A nanobody against TsaB

The target was TsaB from Paracoccaceae, the dimerization subunit of the complex that adds a threonylcarbamoyl group to tRNA. The site was a mostly helical surface bearing both hydrophobic and basic side chains.

Target sequence: MPTEPLILGFDTSAAHCAAALLRADKVLATRHEDMKRGQAERLMPLLQDVLQDAGHSWRDLDAIAVGIGPGNFTGIRIAVSAARGLALARKIPAVGVSSFEVMAEHATISGEEGALICIPAPRDQVYLQLFDAHGPRAKPVQIDPAAPDGALGVLGATQVVGAMADPIAQALGITQAKTVDISRIALHIAQIAARKLATGQTIARAAPLYIRPADAAPPSDPPPKVLD

Starting nanobody: EVQLVESGGGLVQPGGSLRLSCTASGMSGLVLSMGWYRQAPGNQRELAATIILHTFPAYADSVKGRFTISRDKNTVYLQMNSLKPEDTAVYYCHLDLLSPRGEEFEYWGQGTQVTVSS

Predicted structure:
């Protein structure tokens, strides 16, 4: 890995196509386009536009960084499949970054404190993951904030950070809350991936992050095969 | 039921050309990628070329500039020019499909032999 890697980060896990090109600490180009549909058609042209804005080509890339959710199922698979195809063709790493990790960048976590990162889930539920100063400390869960019996996986949190943080903190009896928007998600994805690569961590193959509801009944059919 | 029908392949001299085709039928949803992998004897299966999200061709470095992948609806074509003995392999059509229900499925063709030898 070069000392100043050129990293293309992108996300389609929410109602957007977002991309950022990063070299070391320097943001070279970004694009963020809100959209509810059409991500599959827009993503690759948008990535080309970001590279062209910065005067770079696909062959210049040292790594791909991609949002793996949680979020919109279809969108996540669009982005992850594109990242894996690009990475495979270029023989460069594809680094997966969760929406939780992005929002955790806005948490100020010190000492023994835990931060509960929250993301909207379908049907008025939330996805939650507990972080400490070193990263995630529990597997993510999906809960109904009106019935917080599944909160055992979130013990030790002293703050709630992320989308809907205030109502989630109130529902869970946590007094500190910080809301965060995702307008810079692609930039944060690239930055987090750059740090992961710089530490020499073994890079797992990028794959969508799936979260089962905490008290869901077993499915009647086996889950479909998901490509890593 | 999804079916991949491959055609093309065969024996060709070094420097020659071949064109592979693969037609997907019986599918609905979004094609995330469609293309060709290859496997030489004793080796792992590796990407040769694919089209990402209908519009973006991506190539392994070993074939770039010599192979051209293209798509017409549900058919992908691999034009292989300036063939070398190192291109000798079984070529598998590969489809990565996202169903309308949001489930991802991977499909493989039966494989087409390409042999480059004098």

All structures and binding changes came from computer predictions, with nothing measured at the bench. Numbering runs sequentially along each chain, without an antibody scheme. Every replacement was made in the nanobody, on the best design so far, called the parent.

1. Leu30Gly + Asp96Gly, in CDR1 and CDR3, scored far below the parent. Leu30 had rested against target Ala40 and Ile78, and Asp96 had hydrogen-bonded to target Ser81. With both side chains gone, the variant could not be placed reliably.

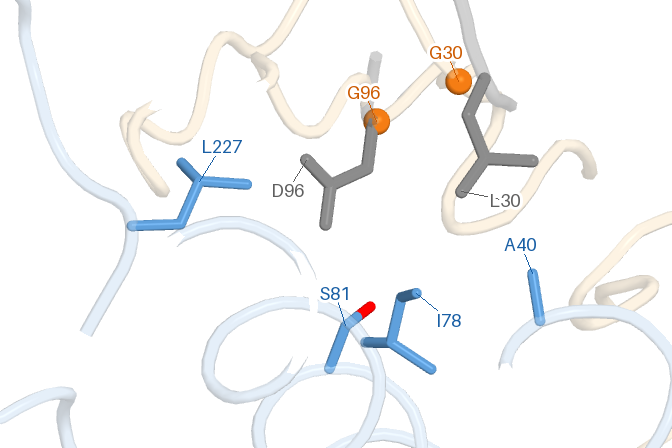
Leu30Gly + Asp96Gly overlaid on the parent's pose near target Ala40, Ile78 and Ser81, with old side chains gray, new ones orange and target residues blue. Dashes in these pictures mark polar contacts in a single prediction; a bond that most other predictions lack is treated as absent in the text.

2. With Gly102Trp + Glu106Phe in CDR3, the modelled interaction became much weaker. Position 102 traded a backbone hydrogen bond to target Arg77 for packing against target Phe73 and Thr74, while Phe106 only grazed the surface. The added aromatic bulk apparently brought little benefit.

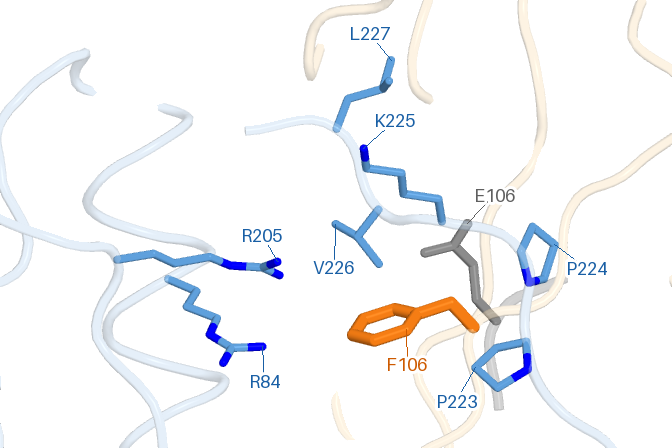
Glu106Phe near target Arg84, Pro224 and Val226.

3. Ser33Leu + Gly102Lys, in CDR1 and CDR3, strengthened the modelled interaction and became the parent. Serine had skimmed target Ser81; leucine lay against target Gly85, where the missing side chain plausibly left room. Lys102 held no lasting contact. The nanobody shifted, gaining a salt bridge from its Glu104 to target Arg84 but losing Leu30's packing and Asp96's hydrogen bond. Neither replacement could be credited alone.

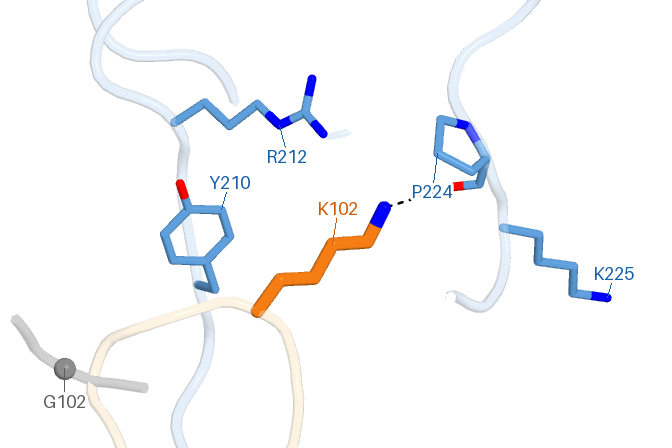
Gly102Lys near target Tyr210, Arg212 and Pro224, with the old binder overlaid on the new pose.

4. Leu53Gly + Pro100Asp, in CDR2 and CDR3, scored below the parent. Leu53 had covered target Ala40, Leu43 and Ile78, and Pro100 had met target Phe73. Both lost their hold, and new CDR1 contacts in a shifted pose seemingly could not replace that hydrophobic packing.

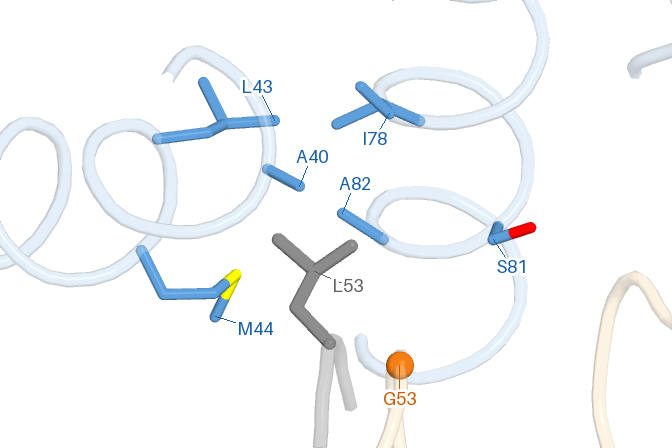
Leu53Gly beside target Ala40, Leu43 and Ile78.

5. Ala58Ser + Lys102Ile, in CDR2 and CDR3, weakened the modelled interaction sharply. Position 58 remained marginal, brushing target Ala89 but no longer Gly85, and Ile102 gained a contact with target Tyr210. These contacts did not explain so large a drop.

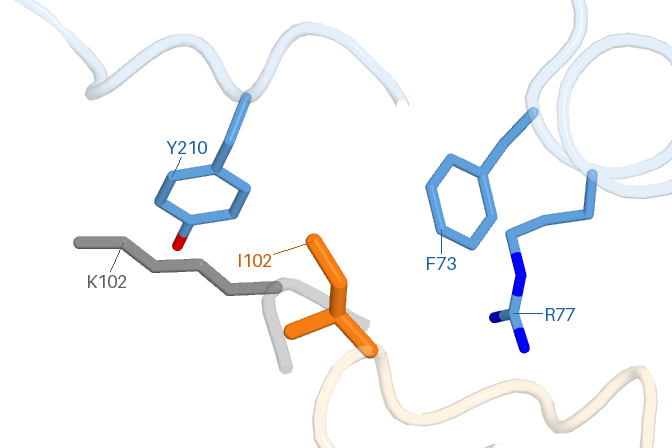
Lys102Ile near target Phe73, Arg77 and Tyr210, with the old binder overlaid on the new pose.

6. For Leu33Met + Phe56Ser, in CDR1 and CDR2, the modelled interaction was weaker. Methionine still met target Gly85, and the pose moved. Phe56 had spanned target Met44 and Trp58, whereas serine reached only Met44, making the lost aromatic contact the likelier cause.

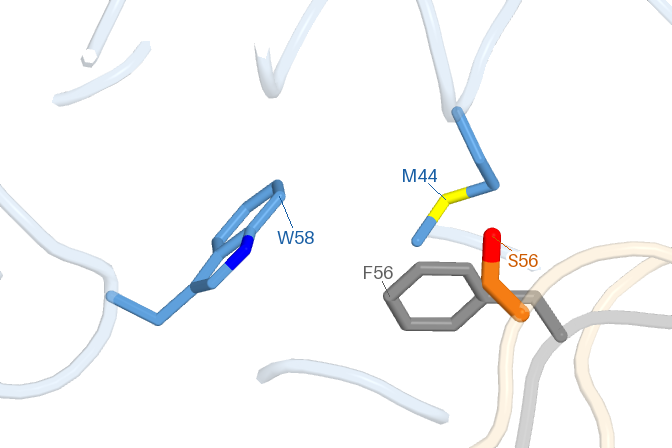
Phe56Ser beside target Met44 and Trp58.

7. Thr50Tyr + Lys102Trp, in CDR2 and CDR3, fell far below the parent. Threonine had sat against target Gly85; tyrosine hydrogen-bonded to that residue's backbone and touched target Leu88. Trp102 again found target Phe73 and Thr74. The pose changed, so the larger rings may have disturbed the fit despite their contacts.

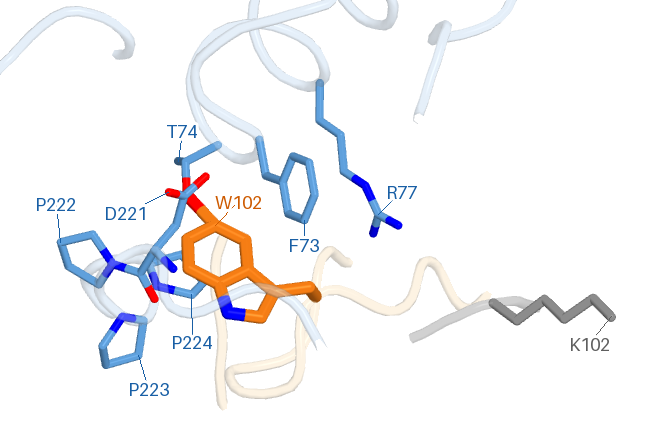
Lys102Trp near target Phe73, Thr74 and Arg77, with the old binder overlaid on the new pose.

8. Ile52Leu + Pro100Glu, in CDR2 and CDR3, scored far lower, leaving no trustworthy placement. Ile52 had nestled among target Met44, Ala82, Gly85 and Leu86. Its branching pattern may have mattered there, although replacing Pro100 with a charge beside target Phe73 could also have been responsible.

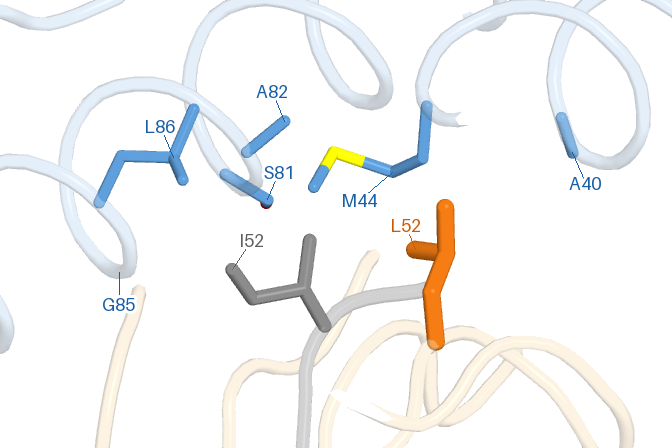
Ile52Leu among target Met44, Ala82, Gly85 and Leu86.

9. Phe56Ile + Arg101Met, in CDR2 and CDR3, gave a weaker modelled interaction. Position 101 had no stable contact either way. Like serine, Ile56 kept target Met44 but lost Trp58, suggesting that hydrophobicity without the ring's reach was insufficient. Packing regained by the nanobody's Leu30 and Leu98 after a shift did not compensate.

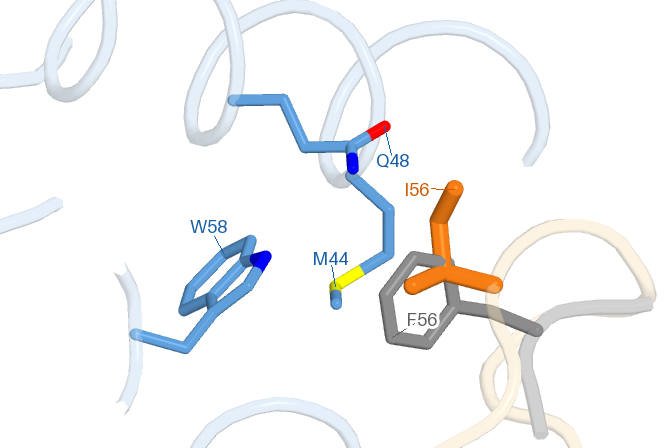
Phe56Ile beside target Met44, Gln48 and Trp58.

10. Leu32Gly + Glu104Ala, in CDR1 and CDR3, scored about level with the parent, which was retained. Position 32 gave up its packing against target Arg77 and Ile78, and position 104 its salt bridges to target Arg84 and Arg205. The nanobody resettled with its Leu33 against Arg84. Either the lost contacts were dispensable or opposing effects cancelled.

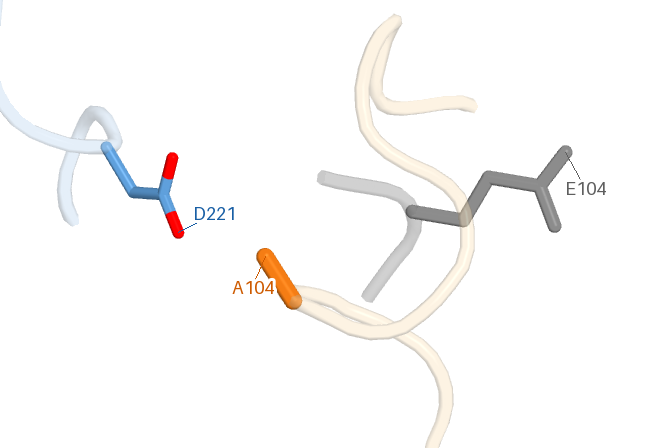
Glu104Ala near target Asp221, with the old binder overlaid on the new pose.

11. After Leu32Ile + Tyr59Val, in CDR1 and CDR2, the modelled interaction weakened. Ile32 kept target Arg77 and exchanged Ile78 for packing and a backbone hydrogen bond at Ser81. Position 59 lost only a glancing touch on target Ala89. The contacts offered no clear explanation.

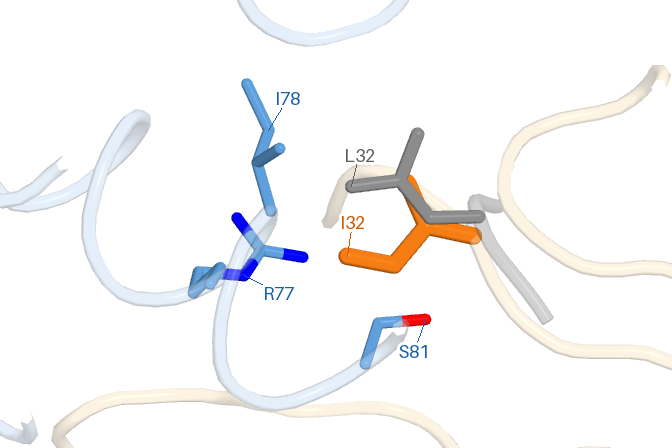
Leu32Ile beside target Arg77, Ile78 and Ser81.

12. Val31Tyr + Leu33Glu, both in CDR1, landed far below the parent. Tyr31 merely brushed target Arg77, where valine had made no lasting contact. The pose moved, and Glu33 left target Gly85, just skimming Ser81. A carboxylate probably suited that close approach to the helix poorly.

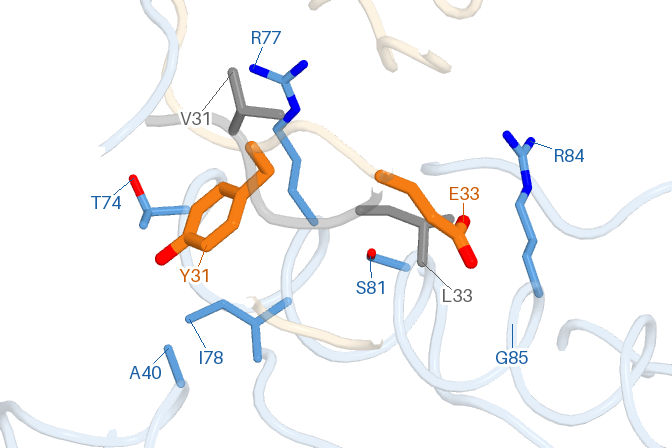
Val31Tyr + Leu33Glu near target Arg77, Ser81 and Gly85.

13. Pro100Leu + Glu103Asp in CDR3 left the modelled interaction essentially unchanged, and the parent stayed. Leucine preserved proline's contact with target Phe73 and added Pro208, while position 103 remained unengaged. Proline itself therefore seemed unnecessary, at least with another nonpolar residue in its place.

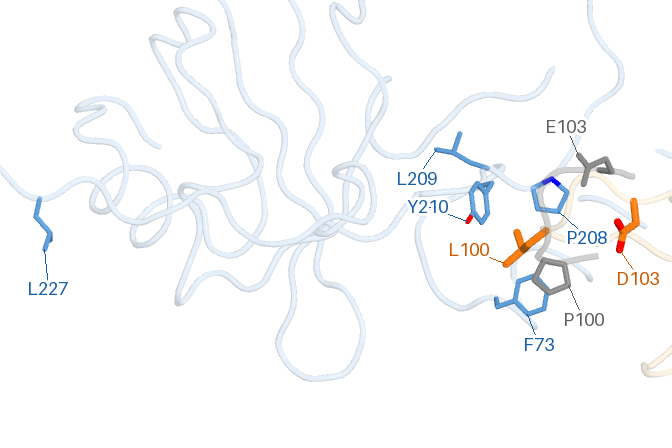
Pro100Leu + Glu103Asp near target Phe73, Pro208 and Tyr210.

14. Asp96Thr + Leu98Phe in CDR3 scored below the parent. Threonine lost the aspartate's salt bridges to target Arg84 and Arg205. In a shifted pose, Phe98 still lay against target Arg77 but lost the backbone hydrogen bond to it, and traded target Val80 and Ser81 for Phe73 and Thr74. Losing those polar links may have been costly.

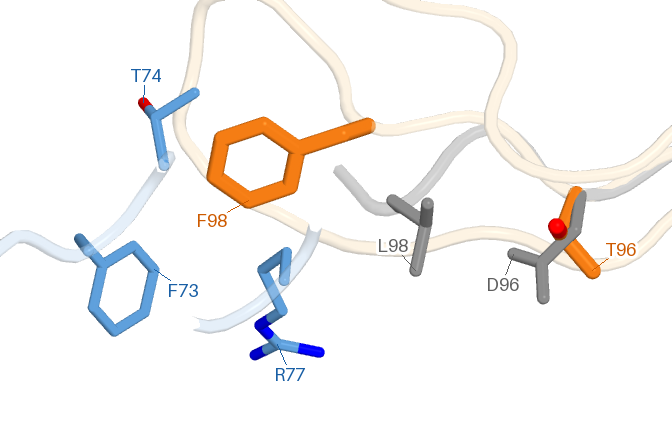
Asp96Thr + Leu98Phe near target Phe73, Thr74 and Arg77, with the old binder overlaid on the new pose.

15. Glu103Gln + Glu104Gln in CDR3 made the modelled interaction stronger and was carried forward. Neither glutamine held a contact, so Glu104's salt bridges to target Arg84 and Arg205 disappeared. Elsewhere, the nanobody's Asp96 paired with target Arg77, Leu30 regained target Ile78, and Leu33 reached target Ser81. Removing two charges may have let the loops settle better.

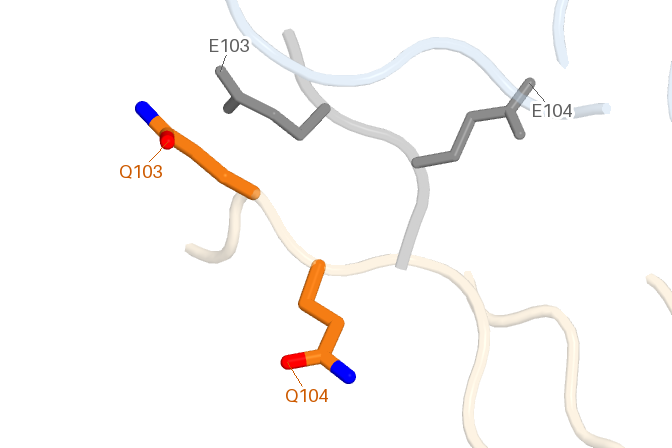
Glu103Gln + Glu104Gln, with the old binder overlaid on the new pose and no target residue near enough to draw.

The best design carried Ser33Leu + Gly102Lys + Glu103Gln + Glu104Gln. It scored far above the starting nanobody, with a confidently predicted interface.

Final nanobody: EVQLVESGGGLVQPGGSLRLSCTASGMSGLVLLMGWYRQAPGNQRELAATIILHTFPAYADSVKGRFTISRDKNTVYLQMNSLKPEDTAVYYCHLDLLSPRKQQFEYWGQGTQVTVSS

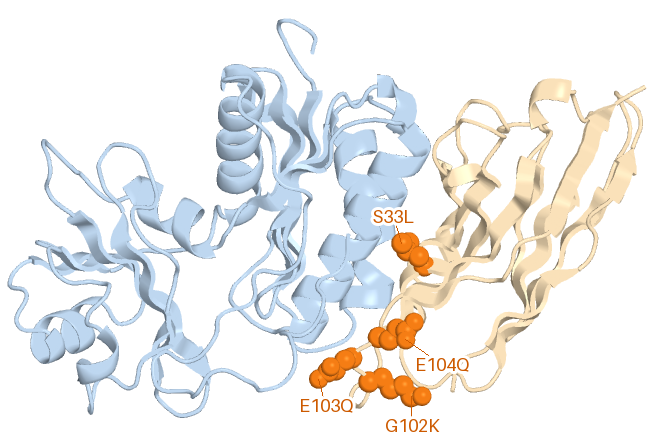
The final complex, with the target pale blue, the nanobody pale orange and side chains differing from the start as orange spheres.

The predictions favored hydrophobic coverage of the target's helices: nanobody Ile52 over Met44, Ala82, Gly85 and Leu86; Leu53 over Ala40, Leu43 and Ile78; an aromatic residue at 56 reaching Trp58; and leucine at 33 against Ser81 and Gly85. Nanobody Leu30, Leu32 and Leu98 added packing around target Arg77 and Ile78. In the framework, never varied, Tyr37 and Leu47 covered target Leu88, while Glu46 and Asp61 paired with target Lys91 and Arg90.

In CDR3, the predictions favored an acid at 96 facing the target's arginines, a nonpolar residue at 100, and neutral glutamines at 103 and 104. They disfavored variants with large hydrophobic residues at 102, tyrosine at 50, acids at 33 or 100, or altered side chains at 52, 53 and 56. Because replacements always came in pairs, each of these preferences remains an inference.